User: The target is the ribbon-helix-helix protein CopG domain-containing protein.

Target sequence: MKTKSIRIPKDMMDAIELVEKEERIEESTARRKLIRIGFETYTGNLYKQGKITLREAARLLNLSQIETMNLFLDLGIKGNLDASDVLVSLDRFVTK

Starting nanobody, numbered sequentially along the chain: EVQLVESGGGLVQAGGSLRLSCVASGINLESNSIAWYRQPPGNERDWVATINRDRTRYADSVKGRFTVSRDNAKNTLYLQMNSLEPEDTATYYCWDRLLNIWGQGTLVTVSS

Modelled complex:
Amino acid sequence: MKTKSIRIPKDMMDAIELVEKEERIEESTARRKLIRIGFETYTGNLYKQGKITLREAARLLNLSQIETMNLFLDLGIKGNLDASDVLVSLDRFVTK
Amino acid sequence: EVQLVESGGGLVQAGGSLRLSCVASGINLESNSIAWYRQPPGNERDWVATINRDRTRYADSVKGRFTVSRDNAKNTLYLQMNSLEPEDTATYYCWDRLLNIWGQGTLVTVSS
């Protein structure tokens, strides 16, 4: 883990504090959670734009391809599935 | 400090049932996406199930046999495992996706 000092604008600090208070968690936990959510959204947009494959997105997110597909479906990101992505996912489940 | 602690593992005969628990501290399970994984002996961890708010998803290998539920008052996630098979033998972990926090695991052994 590396420590880096960054300046965070007031509106972002207010959002972090909102999550901290609503969920009753520490500020550092809220920051880490929000950063991960942002990364998931960013990666999902790359996938939606066709810039990365499902396999590449899964590697970036450190998730299985099935979990990545489920995450993107939960986020409403479904537009770039192709037959090869679906077949790879099904093959992992039907192949012994 | 965020911590996930699994319990409820043990030895069970094929066809039997177990309920695993994952007690969380430092996070609110209702607001997070939590998953169950399992690691069979000598193999990599496999995804089992996820609960995100009230939405649940299951791996095909466990659908109809395993059920995830959450007790928000106890900040505890459960995995009810029915019709257990020897292939379900593994160490079971709960995992918070957003924080990348794993529990220590609980061993389930299914004998024939």

Advisor: All structures and binding changes here are computed predictions, not experimental observations.

User: What does I27L+L99N do to the starting nanobody?

Advisor: In CDR1, I27 grazes target I25 and T29. In CDR3, L99 rests against target T29, R32 and K33, with a backbone hydrogen bond to R32. Predicted binding is weaker, so the start remains the incumbent. N99 only brushes those three residues. That loss probably outweighs new hydrogen bonds from binder S31 to target E23 and K33.

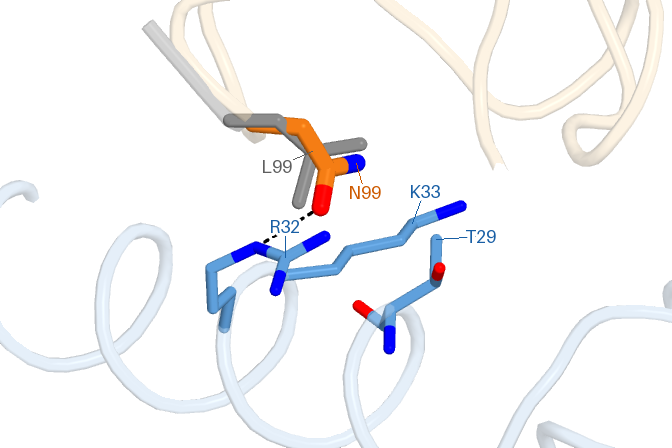
L99N beside target T29, R32 and K33, with the old side chain gray, the new one orange and target residues blue. Throughout, dashed lines are the polar contacts of just the one model drawn; some don't hold up in repeat predictions, and the text doesn't count them.

User: What about L98W+N100Y?

Advisor: Within CDR3, L98 lies against target K33, R36 and I37, while N100 has no steady partner. The modelled interaction gets weaker. W98 keeps the packing and hydrogen-bonds to target E40, and Y100 bonds to target N62, so the contacts don't explain the decline.

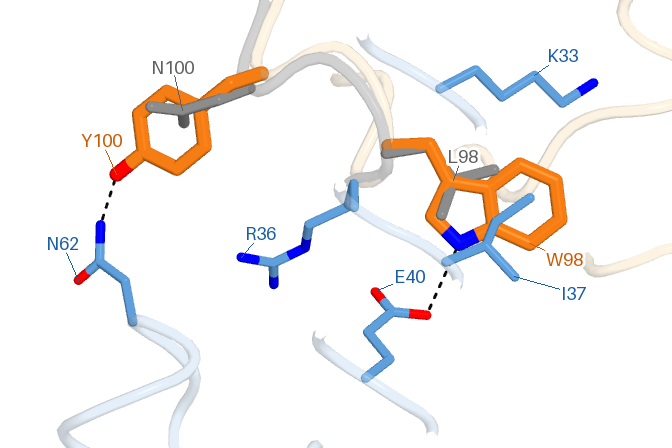
L98W+N100Y with target K33, R36, I37, E40 and N62.

User: And S31G+W95Y?

Advisor: CDR1's S31 touches target E23 and makes a backbone hydrogen bond to K33; CDR3's W95 covers target L63. This candidate has weaker predicted binding. Neither replacement holds a steady contact. Glycine's flexibility or tyrosine's smaller ring could be responsible.

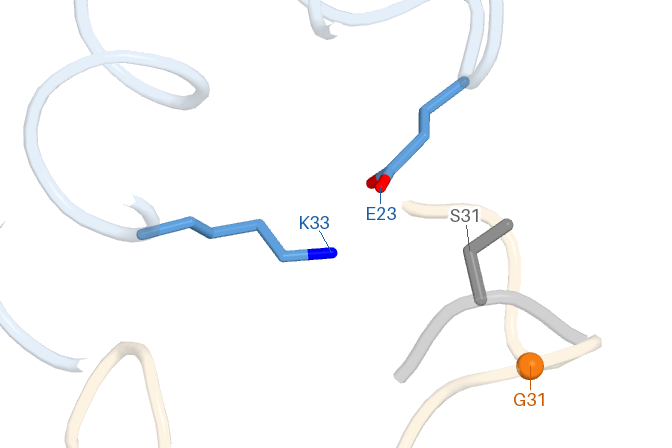
S31G near target E23 and K33.

User: How does N52I+R55E fare?

Advisor: Both CDR2 residues face target D74, N52 lightly and R55 through a salt bridge. Predicted binding is much weaker, and the nanobody cannot be placed reliably. Repulsion between the new glutamate and D74 is a plausible cause.

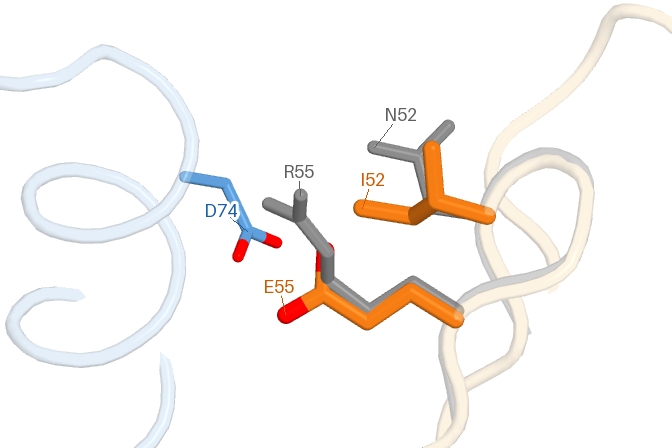
N52I+R55E laid onto the earlier design's pose, beside target D74.

User: What happens with A35V+R55L?

Advisor: CDR1's A35 has no steady contact, while R55 pairs with target D74. The modelled interaction weakens, leaving the pose uncertain. Leucine cannot complement an acid, which may explain it, though A35V could contribute.

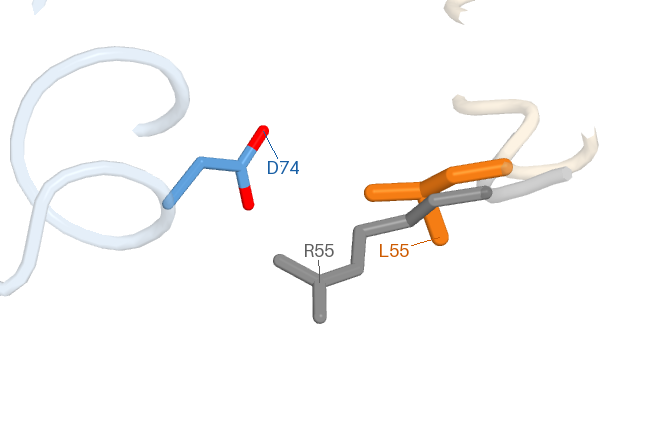
R55L beside target D74.

User: And S31N+L98S?

Advisor: S31 meets target E23 and K33, and L98 covers target K33, R36 and I37. Binding is predicted to be weaker, with no dependable pose. Small, polar serine is probably a poor match for I37 and the hydrocarbon stems of K33 and R36.

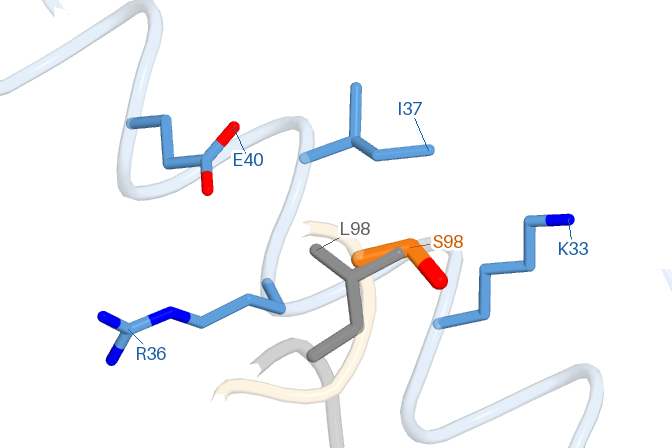
L98S with target K33, R36, I37 and E40.

User: What does N32V+L98H do?

Advisor: CDR1's N32 hydrogen-bonds to target K33, part of the patch under binder L98. The modelled interaction gets much weaker, and its geometry is unresolved. Valine's side chain cannot hydrogen-bond, and histidine may be too polar for that patch.

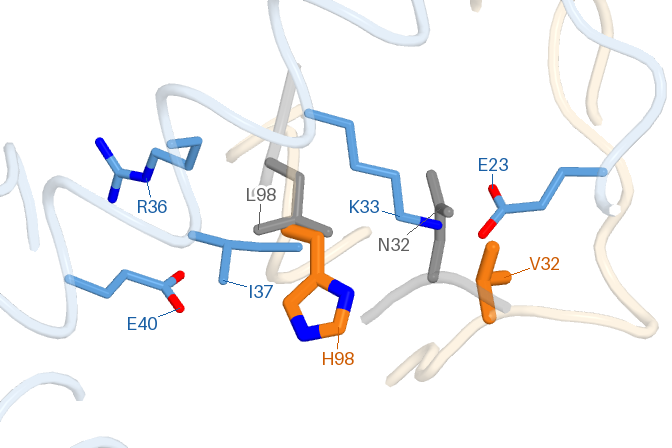
N32V+L98H with target E23, K33, R36, I37 and E40.

User: How about N28R+N100Q?

Advisor: CDR1's N28 skims target E23 and I25; N100 has no stable contact. Predicted binding is stronger, making this candidate the incumbent. R28 settles against target E23, despite the nearby positive charge of target R24, and Q100 hydrogen-bonds to target N62. Longer reach may help at either position.

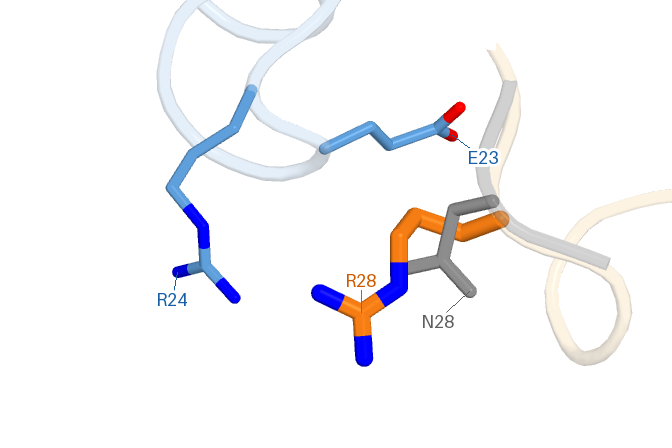
N28R beside target E23 and R24.

User: On that incumbent, what does S31P+R57K do?

Advisor: S31 engages target E23 and K33, while CDR2's R57 lies along target N70 and salt-bridges D74. Predicted binding becomes much weaker. P31 loses the backbone bond and only grazes E23. K57 hydrogen-bonds to N70 but lacks the bridge. Proline's constrained backbone and lysine's shorter reach are both suspects.

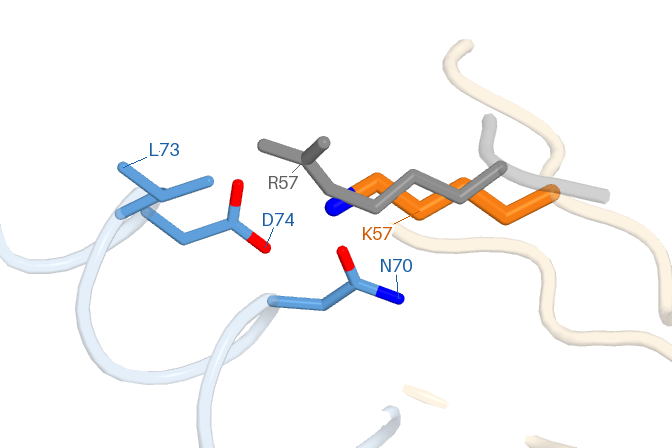
R57K with target N70, L73 and D74.

User: And R97P+I101L?

Advisor: In CDR3, R97 salt-bridges target E40 and leans on L63, while I101 brushes target R32. The modelled interaction gets weaker. P97 makes only glancing contacts, L101 has no steady ones, and binder W95 trades target L63 for a hydrogen bond to E67. Proline may reshape the loop.

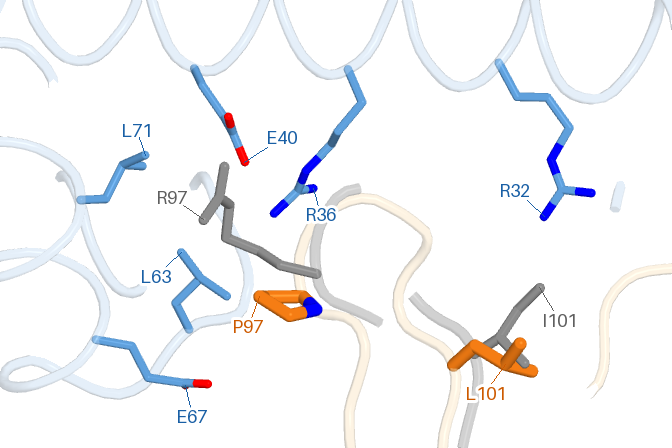
R97P+I101L with target R32, R36, E40, L63, E67 and L71.

User: What about W95G+L98D?

Advisor: W95 covers target L63, and L98 covers target K33, R36 and I37. The prediction is much weaker binding. G95 loses contact, while D98 packs against K33 alone and sits near target E40. Lost hydrophobic surface and repulsion between acids probably combine.

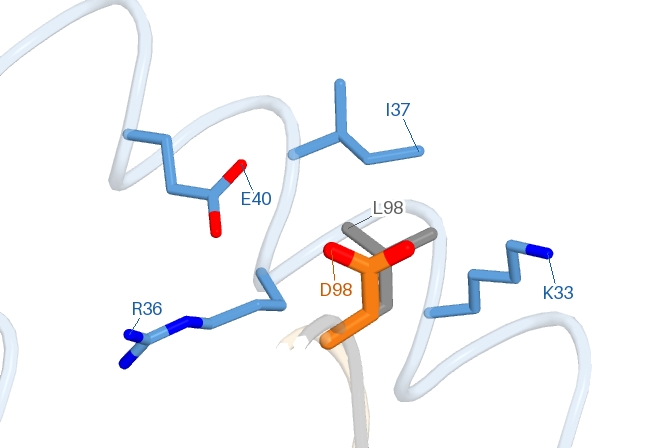
L98D with target K33, R36, I37 and E40.

User: How does I27L+S31E fare?

Advisor: I27 lightly touches target I25 and T29; S31 meets target E23 and K33. Predicted binding is about the same, so the incumbent stays. E31 preserves both contacts despite sharing E23's charge. Binder N32 loses its hydrogen bond, perhaps offset by new packing of binder D60 and Q100 against target F93 and R36, respectively.

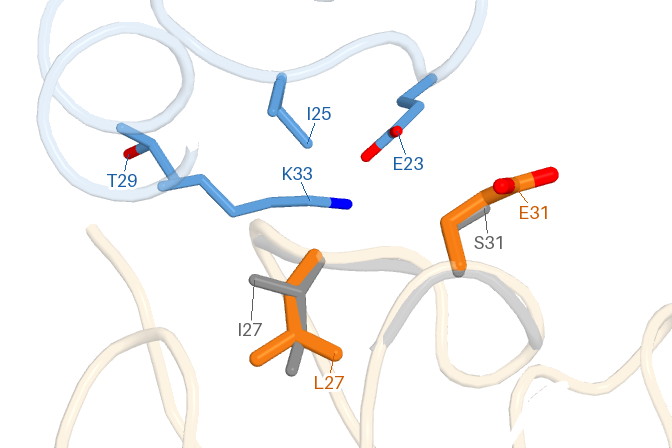
I27L+S31E with target E23, I25, T29 and K33.

User: And N32I+R55Y?

Advisor: N32 bonds to target K33, and R55 pairs with target D74. The modelled interaction becomes far weaker, with no trustworthy pose. Removing both a hydrogen-bonding amide and a positive charge is the likely reason.

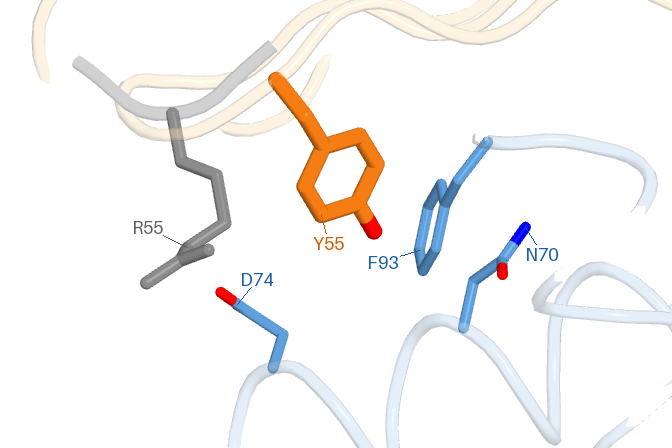
R55Y with target N70, D74 and F93.

User: What happens with R55K+L98T?

Advisor: R55 bridges to target D74; L98 rests on target K33, R36 and I37. Predicted binding is essentially unchanged, and the incumbent stays. K55 only grazes D74, T98 misses I37, and binder R97 loses target E40. The retained charge at 55 may compensate, along with new packing of binder Y37 and W95 on target E67 and of R97 on target L71.

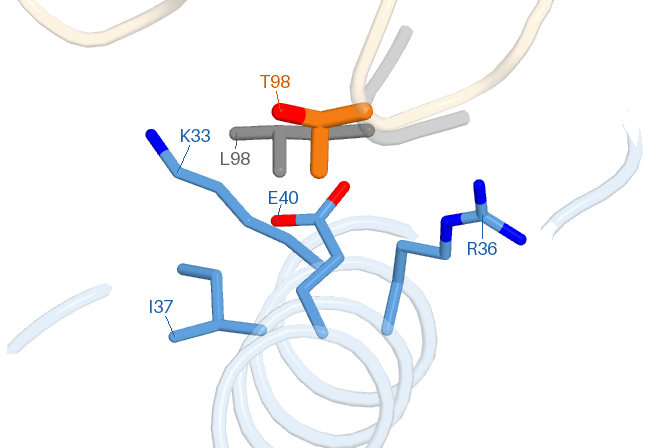
L98T with target K33, R36, I37 and E40.

User: What about S31Y+N32Q?

Advisor: S31 touches target E23, and both residues hydrogen-bond to target K33. The modelled interaction gets stronger, and this candidate becomes the incumbent. Y31 lies against E23, while Q32 both bonds to and packs against K33. Larger side chains may fit more closely here, although position 31's backbone bond drops out, as do the contacts of binder E1 and R28 with target E26 and E23.

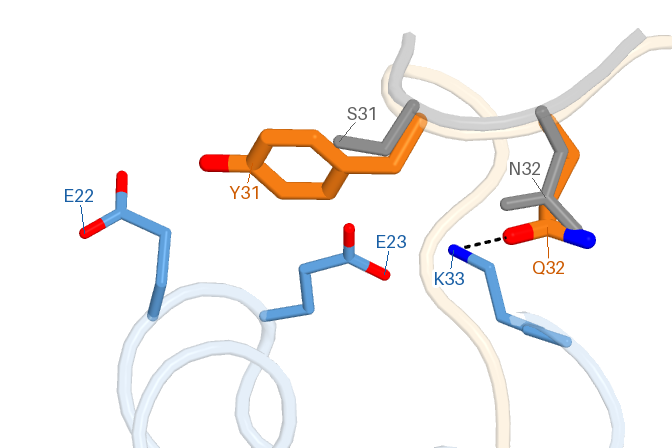
S31Y+N32Q with target E22, E23 and K33.

User: And S33A+L98Y?

Advisor: CDR1's S33 has no steady contact, and in this incumbent L98 touches target R36 and I37. Predicted binding is stronger, so both substitutions are kept. A33 still has no partner, while Y98 spans target K33, R36 and I37. The broader ring plausibly helps, even with binder R97 near the like-charged R36, but S33A could act indirectly.

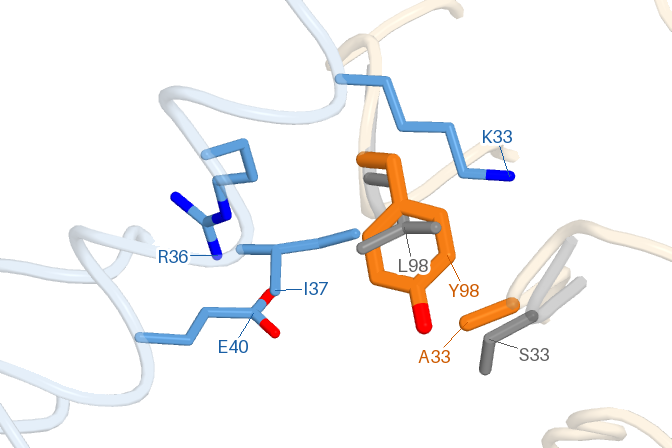
S33A+L98Y with target K33, R36, I37 and E40.

User: Which design is best overall?

Advisor: The one carrying N28R+S31Y+N32Q+S33A+L98Y+N100Q. Its predicted binding is much stronger than the start's, and its interface is modelled with confidence.

Final sequence: EVQLVESGGGLVQAGGSLRLSCVASGIRLEYQAIAWYRQPPGNERDWVATINRDRTRYADSVKGRFTVSRDNAKNTLYLQMNSLEPEDTATYYCWDRYLQIWGQGTLVTVSS

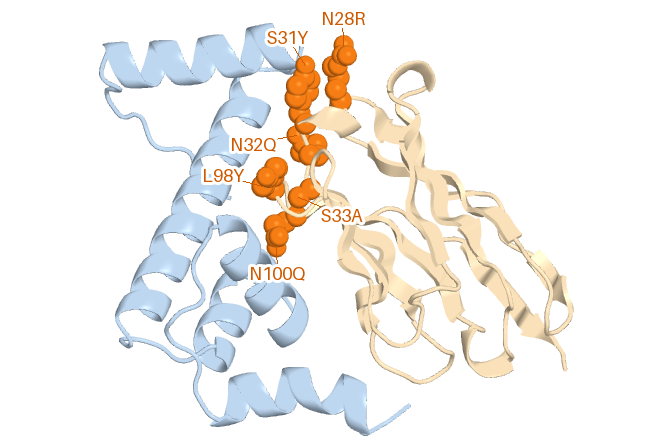
The final complex, with the target pale blue, the binder pale orange and side chains that differ from the start as orange spheres.

User: What does this target want from a binder?

Advisor: Substitutions came in pairs, so individual preferences are inferred. The predictions favor substantial packing from CDR3: W95 on target L63, L99 on target T29, R32 and K33, and tyrosine or leucine at 98 over target K33, R36 and I37. They also favor positive CDR2 residues facing target D74, with arginine at 57 and arginine or possibly lysine at 55.

Around these, the favored design has R28, places Y31 against target E23, and uses glutamines at 32 and 100 to hydrogen-bond to target K33 and N62. Framework Y37 and W47 meet target E67, and R97 pairs with target E40, though that bridge appears replaceable.

The predictions argue against acidic or neutral residues at binder 55, aliphatic ones at 32, proline at 31 or 97, smaller residues at 95 and asparagine at 99. At 98, threonine seems tolerated, but aspartate, serine, histidine and tryptophan all appear in candidates with weaker predicted binding.